User: How does a minibinder grip a protein surface where greasy side chains lie among charged ones? The target is the DNA-binding transcriptional activator EvgA from Yokenella regensburgei.

Target: MICVYVECNDYFSRVGLRFLLQSIFQESMLNGQLIAVHGMDKLAVADIVVVNFAPGEEFICHPEFLPCRPALLIGLMDEVRRERRDILPSCLRNMVFVQKTDKINRTVEKIKYALDNTDEVAPALSENVCCGCRHRTFSPQQKIIAQSLLEGQSVNMIASEMSLCHKTVSAHKRTIMEKFKLRNDLELFLFIKRLQMYYPAVISEFQL

Starting binder: GKSSKEPVTIDISPYQAFAQVLPPLPPGVEYDPETKTLTFKNEDDARRFLRSVLKQEFANAGKSDEDLEQLIDEVLAQ

Predicted structure:
């Protein structure tokens, strides 16, 4: 019995992923059963974890994965960038990134390779794993700029409020986008919006 | 709504994993791999197919049959 946690509200994609995993495990296991588990409390105890990553989210700290010891941890992305593992946060070092638009054969190859190499046990994630972690952060000024952008303010309005010149605010915006590999203003806005919703400590000023 | 006797077409291109691992189609269902669309003879056939494909994932998610029918309504309204 194999428990699969899936963070995906697109039920058709869940069906496709379940069939894919079932096929892979039937080749490797004669009587393996896949059982989907739901709810955030199941994340830490699942045998297989599948989570979706919006652009930029692969660069922030994901403390929810620190207690996880799955045999397979899969990150679904719209575009997989060739980032070296030493550039990504330590909590994601064992994650297999799969591009949603990849051909099925490539996805299967990545998953089979990861399953065949799970005997390389990543050390249980400990408090020490975060030492030297390469997760990316916002400076205090960048947090203010990000919140102002989320509120719909223009660069000119932000510059006026922060008593900074327009060029300085634009440079901070560009630095944020380069830091999190965001290609355009839509990706930046959606990234900030999702951080406010799911990872507020990353982007919030510490106001009480 | 009421059952329709007109052909029903569903665009599955947004569901790339599903489109790549498509289950065997019932008789009378046509699939166009270029447009990634499924064409059913009528709405009842489309609903039956969608139920058969999605029922297990909804049960696994603890969702009711009413939740499943709501999603099916949304898919057919696209």
């Amino acid at each position: 019995m194999i428990c699969v946690y899936v963070e995906c509200n697109d039920y058709f994609s869940r069906v496709g992923l379940r069939f894919l995993l079932q096929s892979i495990f039937q080749e490797s296991m004669l009587n393996g059963q896949l059982i989907a588990v739901h709810g955030m409390d199941k994340l830490a105890v699942a045998d297989i974890v599948v989570v979706n990553f919006a652009p930029g989210e692969e660069f922030i700290c994901h403390p929810e994965f620190l207690p996880c010891r799955p045999a397979l941890l899969i990150g679904l992305m719209d575009e997989v960038r060739r980032e070296r593992r030493d550039i990504l946060p330590s909590c994601l070092r064992n994650m297999v990134f799969v591009q949603k638009t990849d051909k099925i054969n490539r996805t299967v190859e990545k998953i089979k390779y990861a399953l065949d190499n799970t005997d390389e046990v990543a050390p249980a994630l400990s408090e020490n794993v975060c030492c030297g972690c390469r997760h990316r952060t916002f400076s205090p000024q960048q947090k203010i700029i990000a919140q102002s952008l989320l509120e719909g303010q223009s660069v000119n309005m932000i510059a006026s409020e922060m008593s900074l010149c327009h060029k300085t605010v634009s440079a901070h915006k560009r630095t944020i986008m380069e830091k999190f590999k965001l290609r355009n203003d839509l990706e930046l806005f959606l990234f900030i919006k999702r951080l406010q919703m799911y990872y507020p400590a990353v982007i919030s000023e510490f106001q009480l | 709504g009421k059952s329709s006797k007109e052909p029903v077409t569903i665009d599955i291109s947004p569901y790339q994993a599903f489109a790549q691992v498509l289950p065997p189609l019932p008789p009378g269902v046509e699939y166009d791999p270029e447009t990634k669309t499924l064409t059913f003879k009528n709405e009842d056939d489309a609903r039956r197919f969608l139920r058969s494909v999605l029922k297990q994932e909804f049960a696994n998610a603890g969702k009711s049959d009413e939740d499943l029918e709501q999603l099916i309504d949304e898919v057919l309204a696209q």

Model: It has to cover the nonpolar groups without stranding the charges. Every structure and binding outcome here is a prediction, with no measured affinity behind it. Mutations are always in the binder, and each mutant is compared with the baseline, the best design so far.

User: Gln16 rests on the target's Thr101, while Glu57 lies against its Arg14 and Val15 and forms salt bridges with Arg14 and Arg18. Do alanine in place of Gln16 and tyrosine in place of Glu57 together reduce affinity?

Model: Yes, predicted affinity falls, and no reliable complex emerges. Losing the salt bridges is a plausible cause, but the pair cannot be separated.

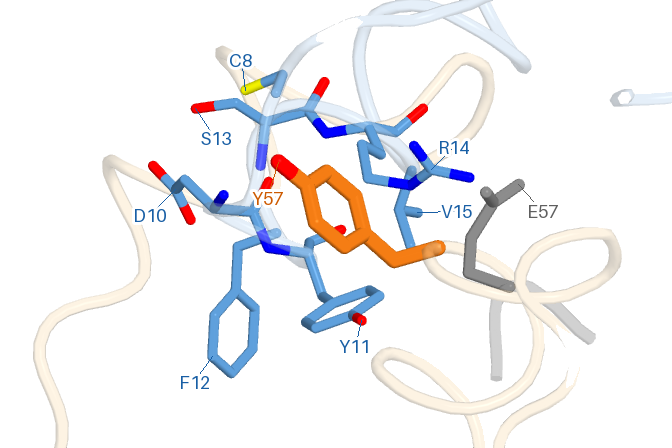
Tyrosine in place of Glu57, overlaid on the earlier pose near target Arg14 and Val15, with the old side chain gray, the new orange and the target blue. These views use one predicted model apiece and draw its polar contacts as dashes; the text goes by what most predictions agree on, which may be fewer bonds.

User: Tyr15, in a loop, touches target Asp10 and Phe12; Leu71, in the third helix, touches target Tyr11. Do histidine in place of Tyr15 and tyrosine in place of Leu71 tighten or loosen the complex?

Model: They tighten the modelled complex greatly, making this the baseline. His15 keeps the old contacts and hydrogen-bonds to Asp10, while Tyr71 spans Tyr11 and Phe12, though binder Gln20 loses its hydrogen bond to the target's Asp102 backbone. Either mutation, or both, could explain the gain.

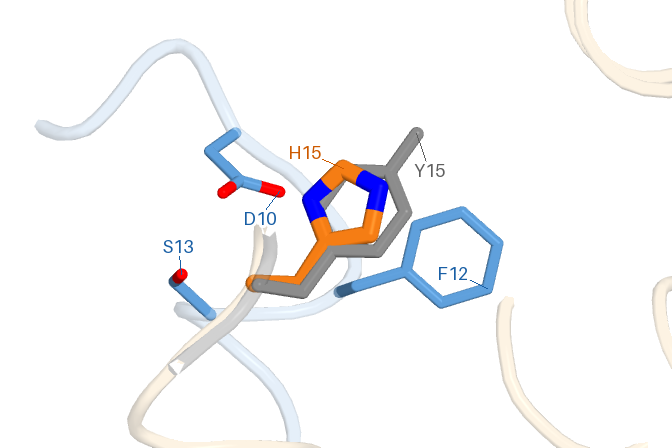
Histidine in place of Tyr15, with target Asp10, Phe12 and Ser13.

User: With aspartate in place of Glu57, the arginines' partner, is binding tighter or looser?

Model: Looser, by prediction. Asp57 keeps target Val15 and the Arg18 salt bridge but loses Arg14. The same charge on a shorter chain apparently lacks the reach.

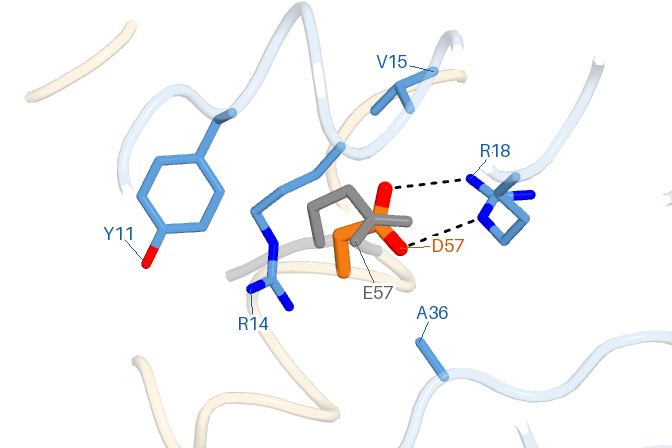
Aspartate in place of Glu57, with target Arg14, Val15 and Arg18.

User: Leu54, in the second helix, sits against target Tyr11 and Phe12. Does threonine in place of Leu54 reduce affinity?

Model: Yes, computed affinity drops. Thr54 touches only Tyr11, so this smaller, more polar residue probably leaves Phe12 less well covered.

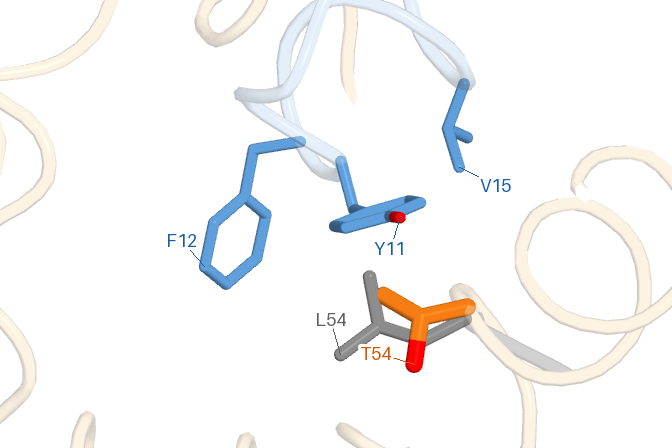
Threonine in place of Leu54, with target Tyr11, Phe12 and Val15.

User: Does phenylalanine in place of Leu54, against those same rings, tighten or loosen the complex?

Model: Neither; the modelled strength is about the same. Phe54 touches both rings and adds target Val15. Binder Glu57 no longer lies against Arg14, however, and Asn60 loses a backbone hydrogen bond to target His38, so gains and losses may cancel. Leucine stays.

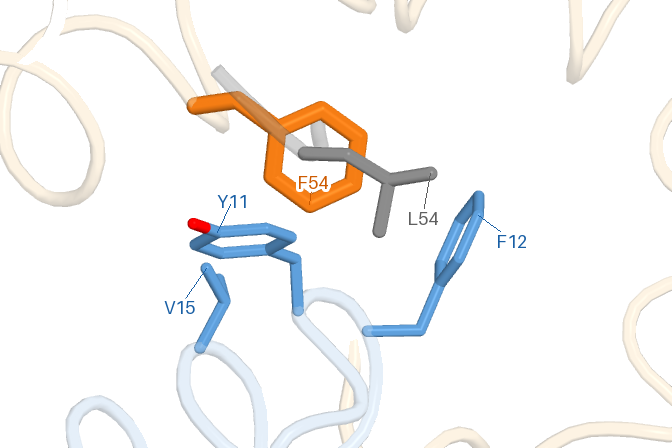
Phenylalanine in place of Leu54, with target Tyr11, Phe12 and Val15.

User: Val53 only grazes target Val15. Is the mutant with leucine in place of Val53 tighter or looser?

Model: Neither; predicted affinity roughly matches the baseline, which stands. Leu53 reaches target Phe12 and Val15, and binder Gln20 regains its bond to Asp102, but the added contacts bring no clear benefit.

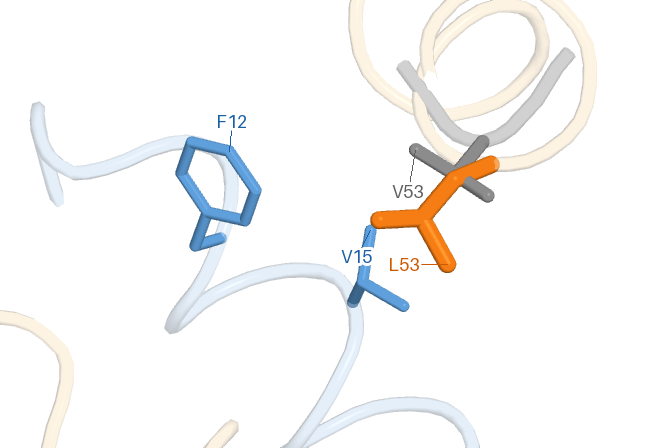
Leucine in place of Val53, with target Phe12 and Val15.

User: Does glutamine in place of the salt-bridging Glu57 reduce affinity?

Model: Yes, predicted affinity falls sharply, with no dependable binding pose. Glutamine has nearly the same shape but is neutral, which suggests that the negative charge is what the target's arginines need.

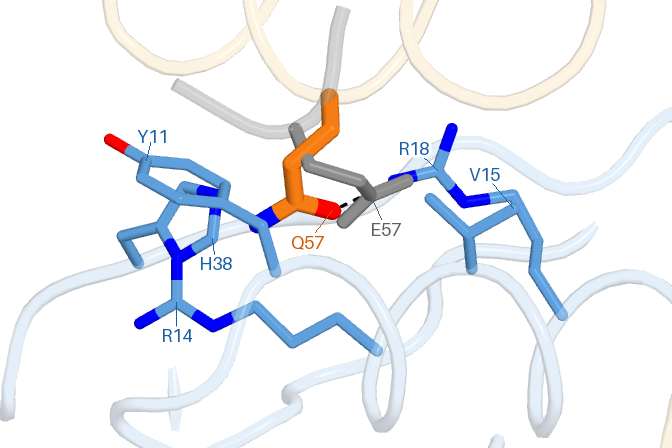
Glutamine in place of Glu57, with target Arg14, Val15 and Arg18.

User: Leu50 touches target Phe12. Do methionine in place of Leu50 and isoleucine in place of Glu57, beside the arginines, tighten or loosen the complex?

Model: They loosen it greatly in the model, leaving the pose uncertain. Removing the charge could suffice, as with glutamine, so methionine's own effect is unknown.

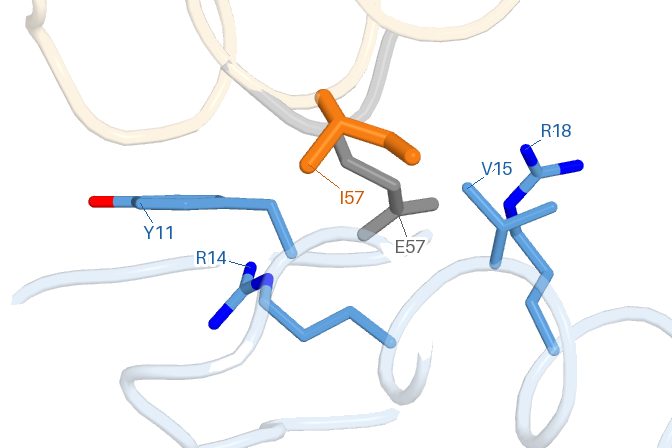
Isoleucine in place of Glu57, overlaid on the earlier pose near target Arg14, Val15 and Arg18.

User: Gln16, in the first helix, meets target Thr101. With valine in place of Gln16, is binding tighter or looser?

Model: Neither; it is predicted to be about equal, so the baseline holds. Val16 still meets Thr101, and binder Gln20 picks up target Lys103. Glutamine's amide seems dispensable here.

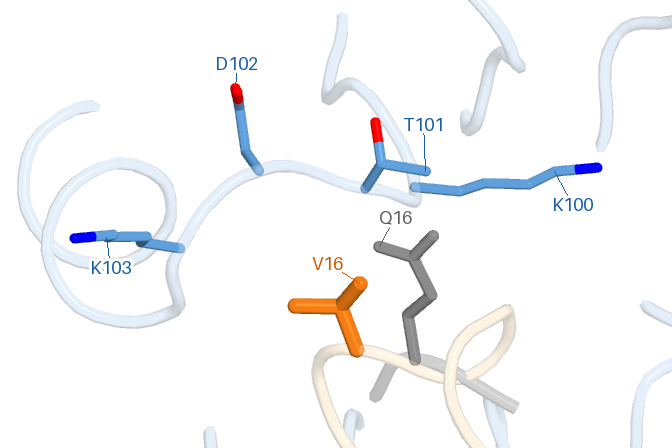
Valine in place of Gln16, with target Lys100, Thr101 and Lys103.

User: Phe58, next to the salt-bridging Glu57, leans on target Tyr11. Do tryptophan in place of Glu57 and tyrosine in place of Phe58 reduce affinity?

Model: Yes, severely by prediction, and the binder finds no convincing placement. That fits the loss of the charge again, although added bulk at either position may contribute.

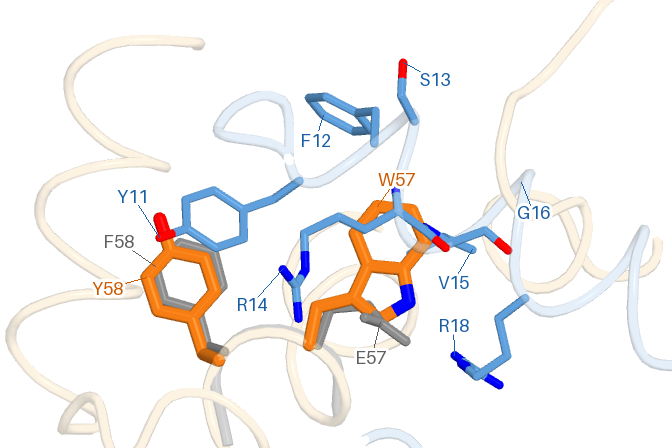
Tryptophan in place of Glu57 and tyrosine in place of Phe58, overlaid on the earlier pose near target Tyr11, Arg14 and Arg18.

User: Does tyrosine in place of Phe58 alone, against Tyr11, tighten or loosen the complex?

Model: It loosens the modelled complex. Tyr58 still touches target Tyr11, and binder Lys63 joins it, but binder Tyr71 loses Tyr11 and Val75 loses Phe12. The hydroxyl may disturb how the third helix sits.

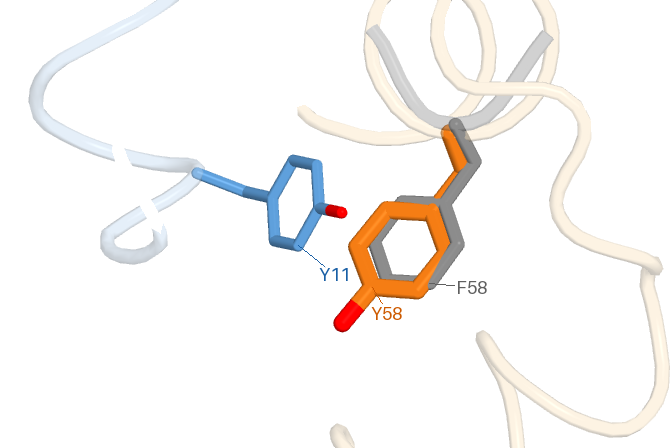
Tyrosine in place of Phe58, with target Tyr11.

User: The binder's Phe18 covers target Phe12 and Val15. Is the mutant with histidine in place of Phe18 tighter or looser?

Model: Looser, as computed. His18 touches the target's Leu17 and Lys100 instead. The more polar ring is probably a poorer partner for the greasy patch it leaves.

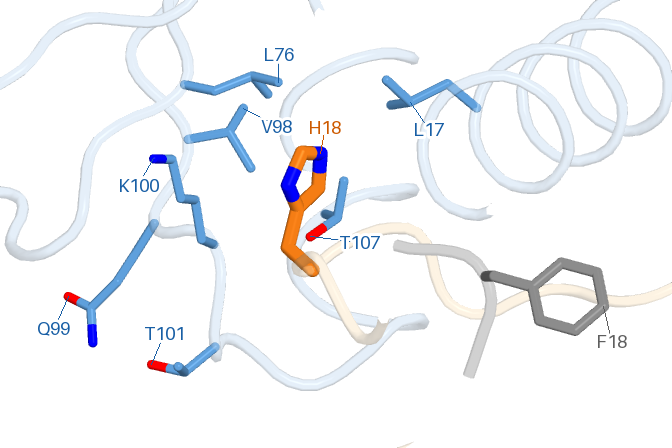
Histidine in place of Phe18, with the old binder overlaid on the new pose near target Leu17 and Lys100.

User: Does lysine in place of Leu54, which touches target Tyr11 and Phe12, reduce affinity?

Model: Yes, the predicted loss is large, and no trustworthy pose remains. Burying a charge against those rings would likely be costly.

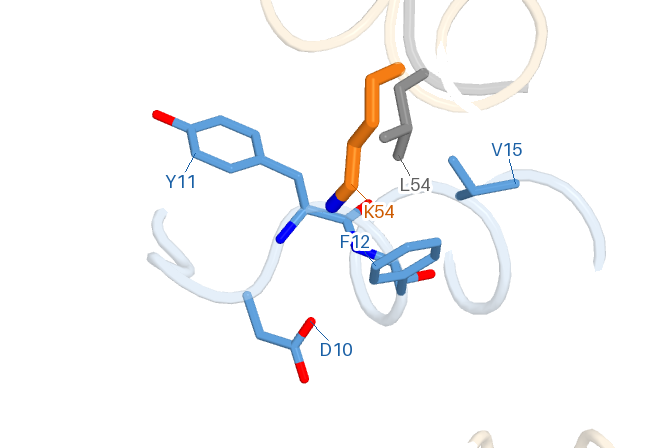
Lysine in place of Leu54, overlaid on the earlier pose near target Tyr11, Phe12 and Val15.

User: Val75, like Leu54, contacts target Phe12. Do tyrosine in place of Leu54 and isoleucine in place of Val75 tighten or loosen the complex?

Model: They loosen the modelled complex greatly, and its geometry is unresolved. Since phenylalanine is tolerated at 54, a buried hydroxyl is one suspect, but crowding by Ile75 is another.

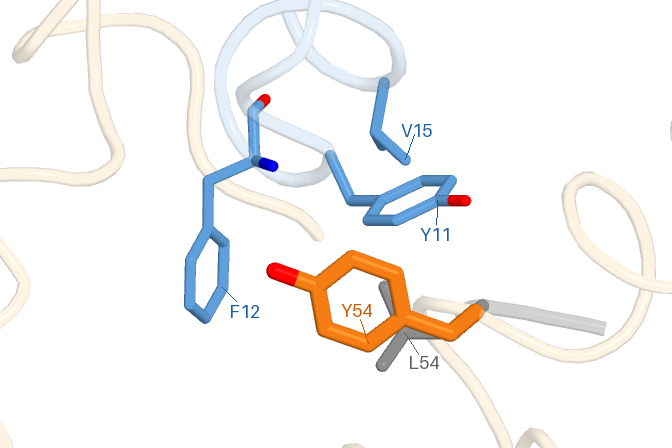
Tyrosine in place of Leu54, with target Tyr11, Phe12 and Val15.

User: Ala17, in the first helix, faces target Gly16. With leucine in place of Ala17, is binding tighter or looser?

Model: Tighter, by prediction, and this becomes the baseline. The binder's Leu17 still touches Gly16; its Gln56 gains contact with target Arg18, while Asn60 loses the bond to His38. Glycine may leave room for leucine to fill, though the contacts do not clearly explain the gain.

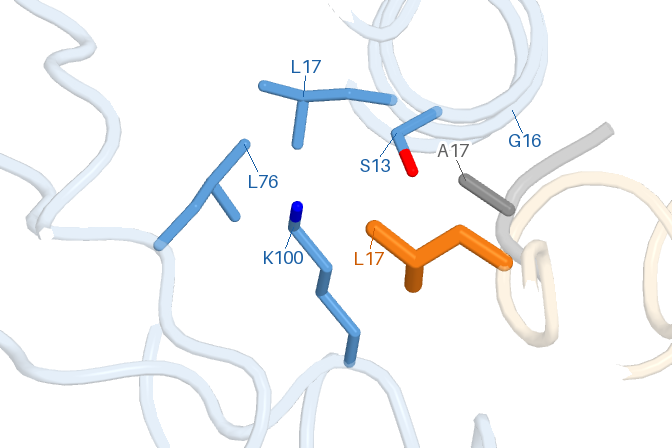
Leucine in place of Ala17, with target Ser13, Gly16 and Leu17.

User: On this baseline, does phenylalanine in place of Leu54, against target Tyr11 and Phe12, reduce affinity?

Model: No, predicted affinity stays about level, and leucine is kept. Phe54 again adds target Val15, and binder Val21 and Pro23 gain contacts. But binder Leu50 loses Phe12, and His15 and Tyr71 lose hydrogen bonds to Asp10 and the Tyr11 backbone, respectively. It looks like another even trade.

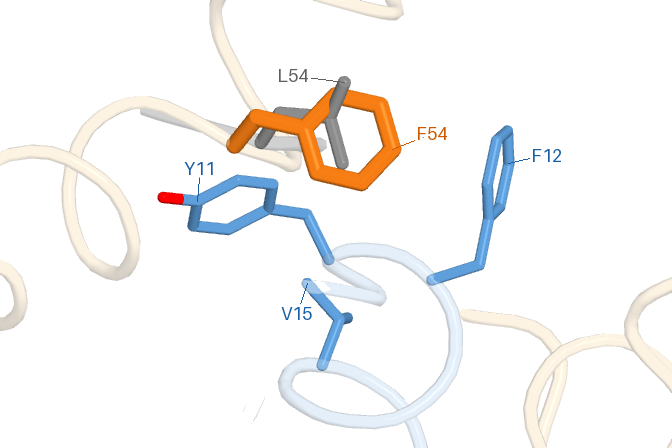
Phenylalanine in place of Leu54, with target Tyr11, Phe12 and Val15.

User: Gln16 now touches target Lys100 and Thr101. Does proline in place of Gln16 tighten or loosen the complex?

Model: It tightens the modelled complex and is carried forward. Pro16 keeps those neighbours, while binder His15 gains packing against Asp10 and Tyr71 against Phe12. Valine made little difference here, so proline may help by stiffening the backbone where the first helix begins.

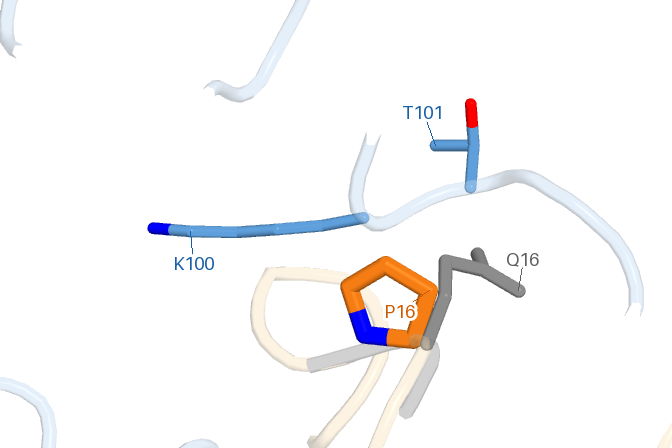
Proline in place of Gln16, with target Lys100 and Thr101.

User: Which design comes out best?

Model: The one with His15, Pro16, Leu17 and Tyr71. It is predicted to bind far better than the start, with a confidently modelled interface.

Final binder: GKSSKEPVTIDISPHPLFAQVLPPLPPGVEYDPETKTLTFKNEDDARRFLRSVLKQEFANAGKSDEDLEQYIDEVLAQ

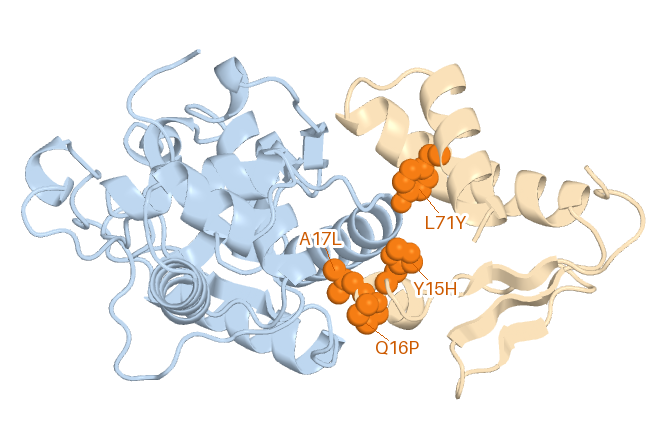
The whole final complex, with the target pale blue, the binder pale orange and the side chains that differ from the start as orange spheres.

User: What does this target want from a binder?

Model: The predictions favor a hydrophobic cover over the target's Tyr11, Phe12 and Val15, supplied by the binder's Phe18, Leu50, Leu54, Phe58 and Val75. Position 54 takes leucine or phenylalanine about equally well. Beside that patch, they favor glutamate at 57, with the charge and length to engage target Arg14 and Arg18.

They also favor His15 by target Asp10 and Tyr71 over Tyr11 and Phe12, supported only as a pair, along with proline at 16 and leucine at 17. Binder Gln20 hydrogen-bonds to the target's backbone at Asp102 and Ile104, though no mutant tests it.

The changes to avoid, by these predictions, are shortening or neutralizing Glu57, putting a small polar or a charged residue at 54, and using more polar rings at 18 or 58. Extra hydrophobic contact alone, as at 53, need not improve predicted binding.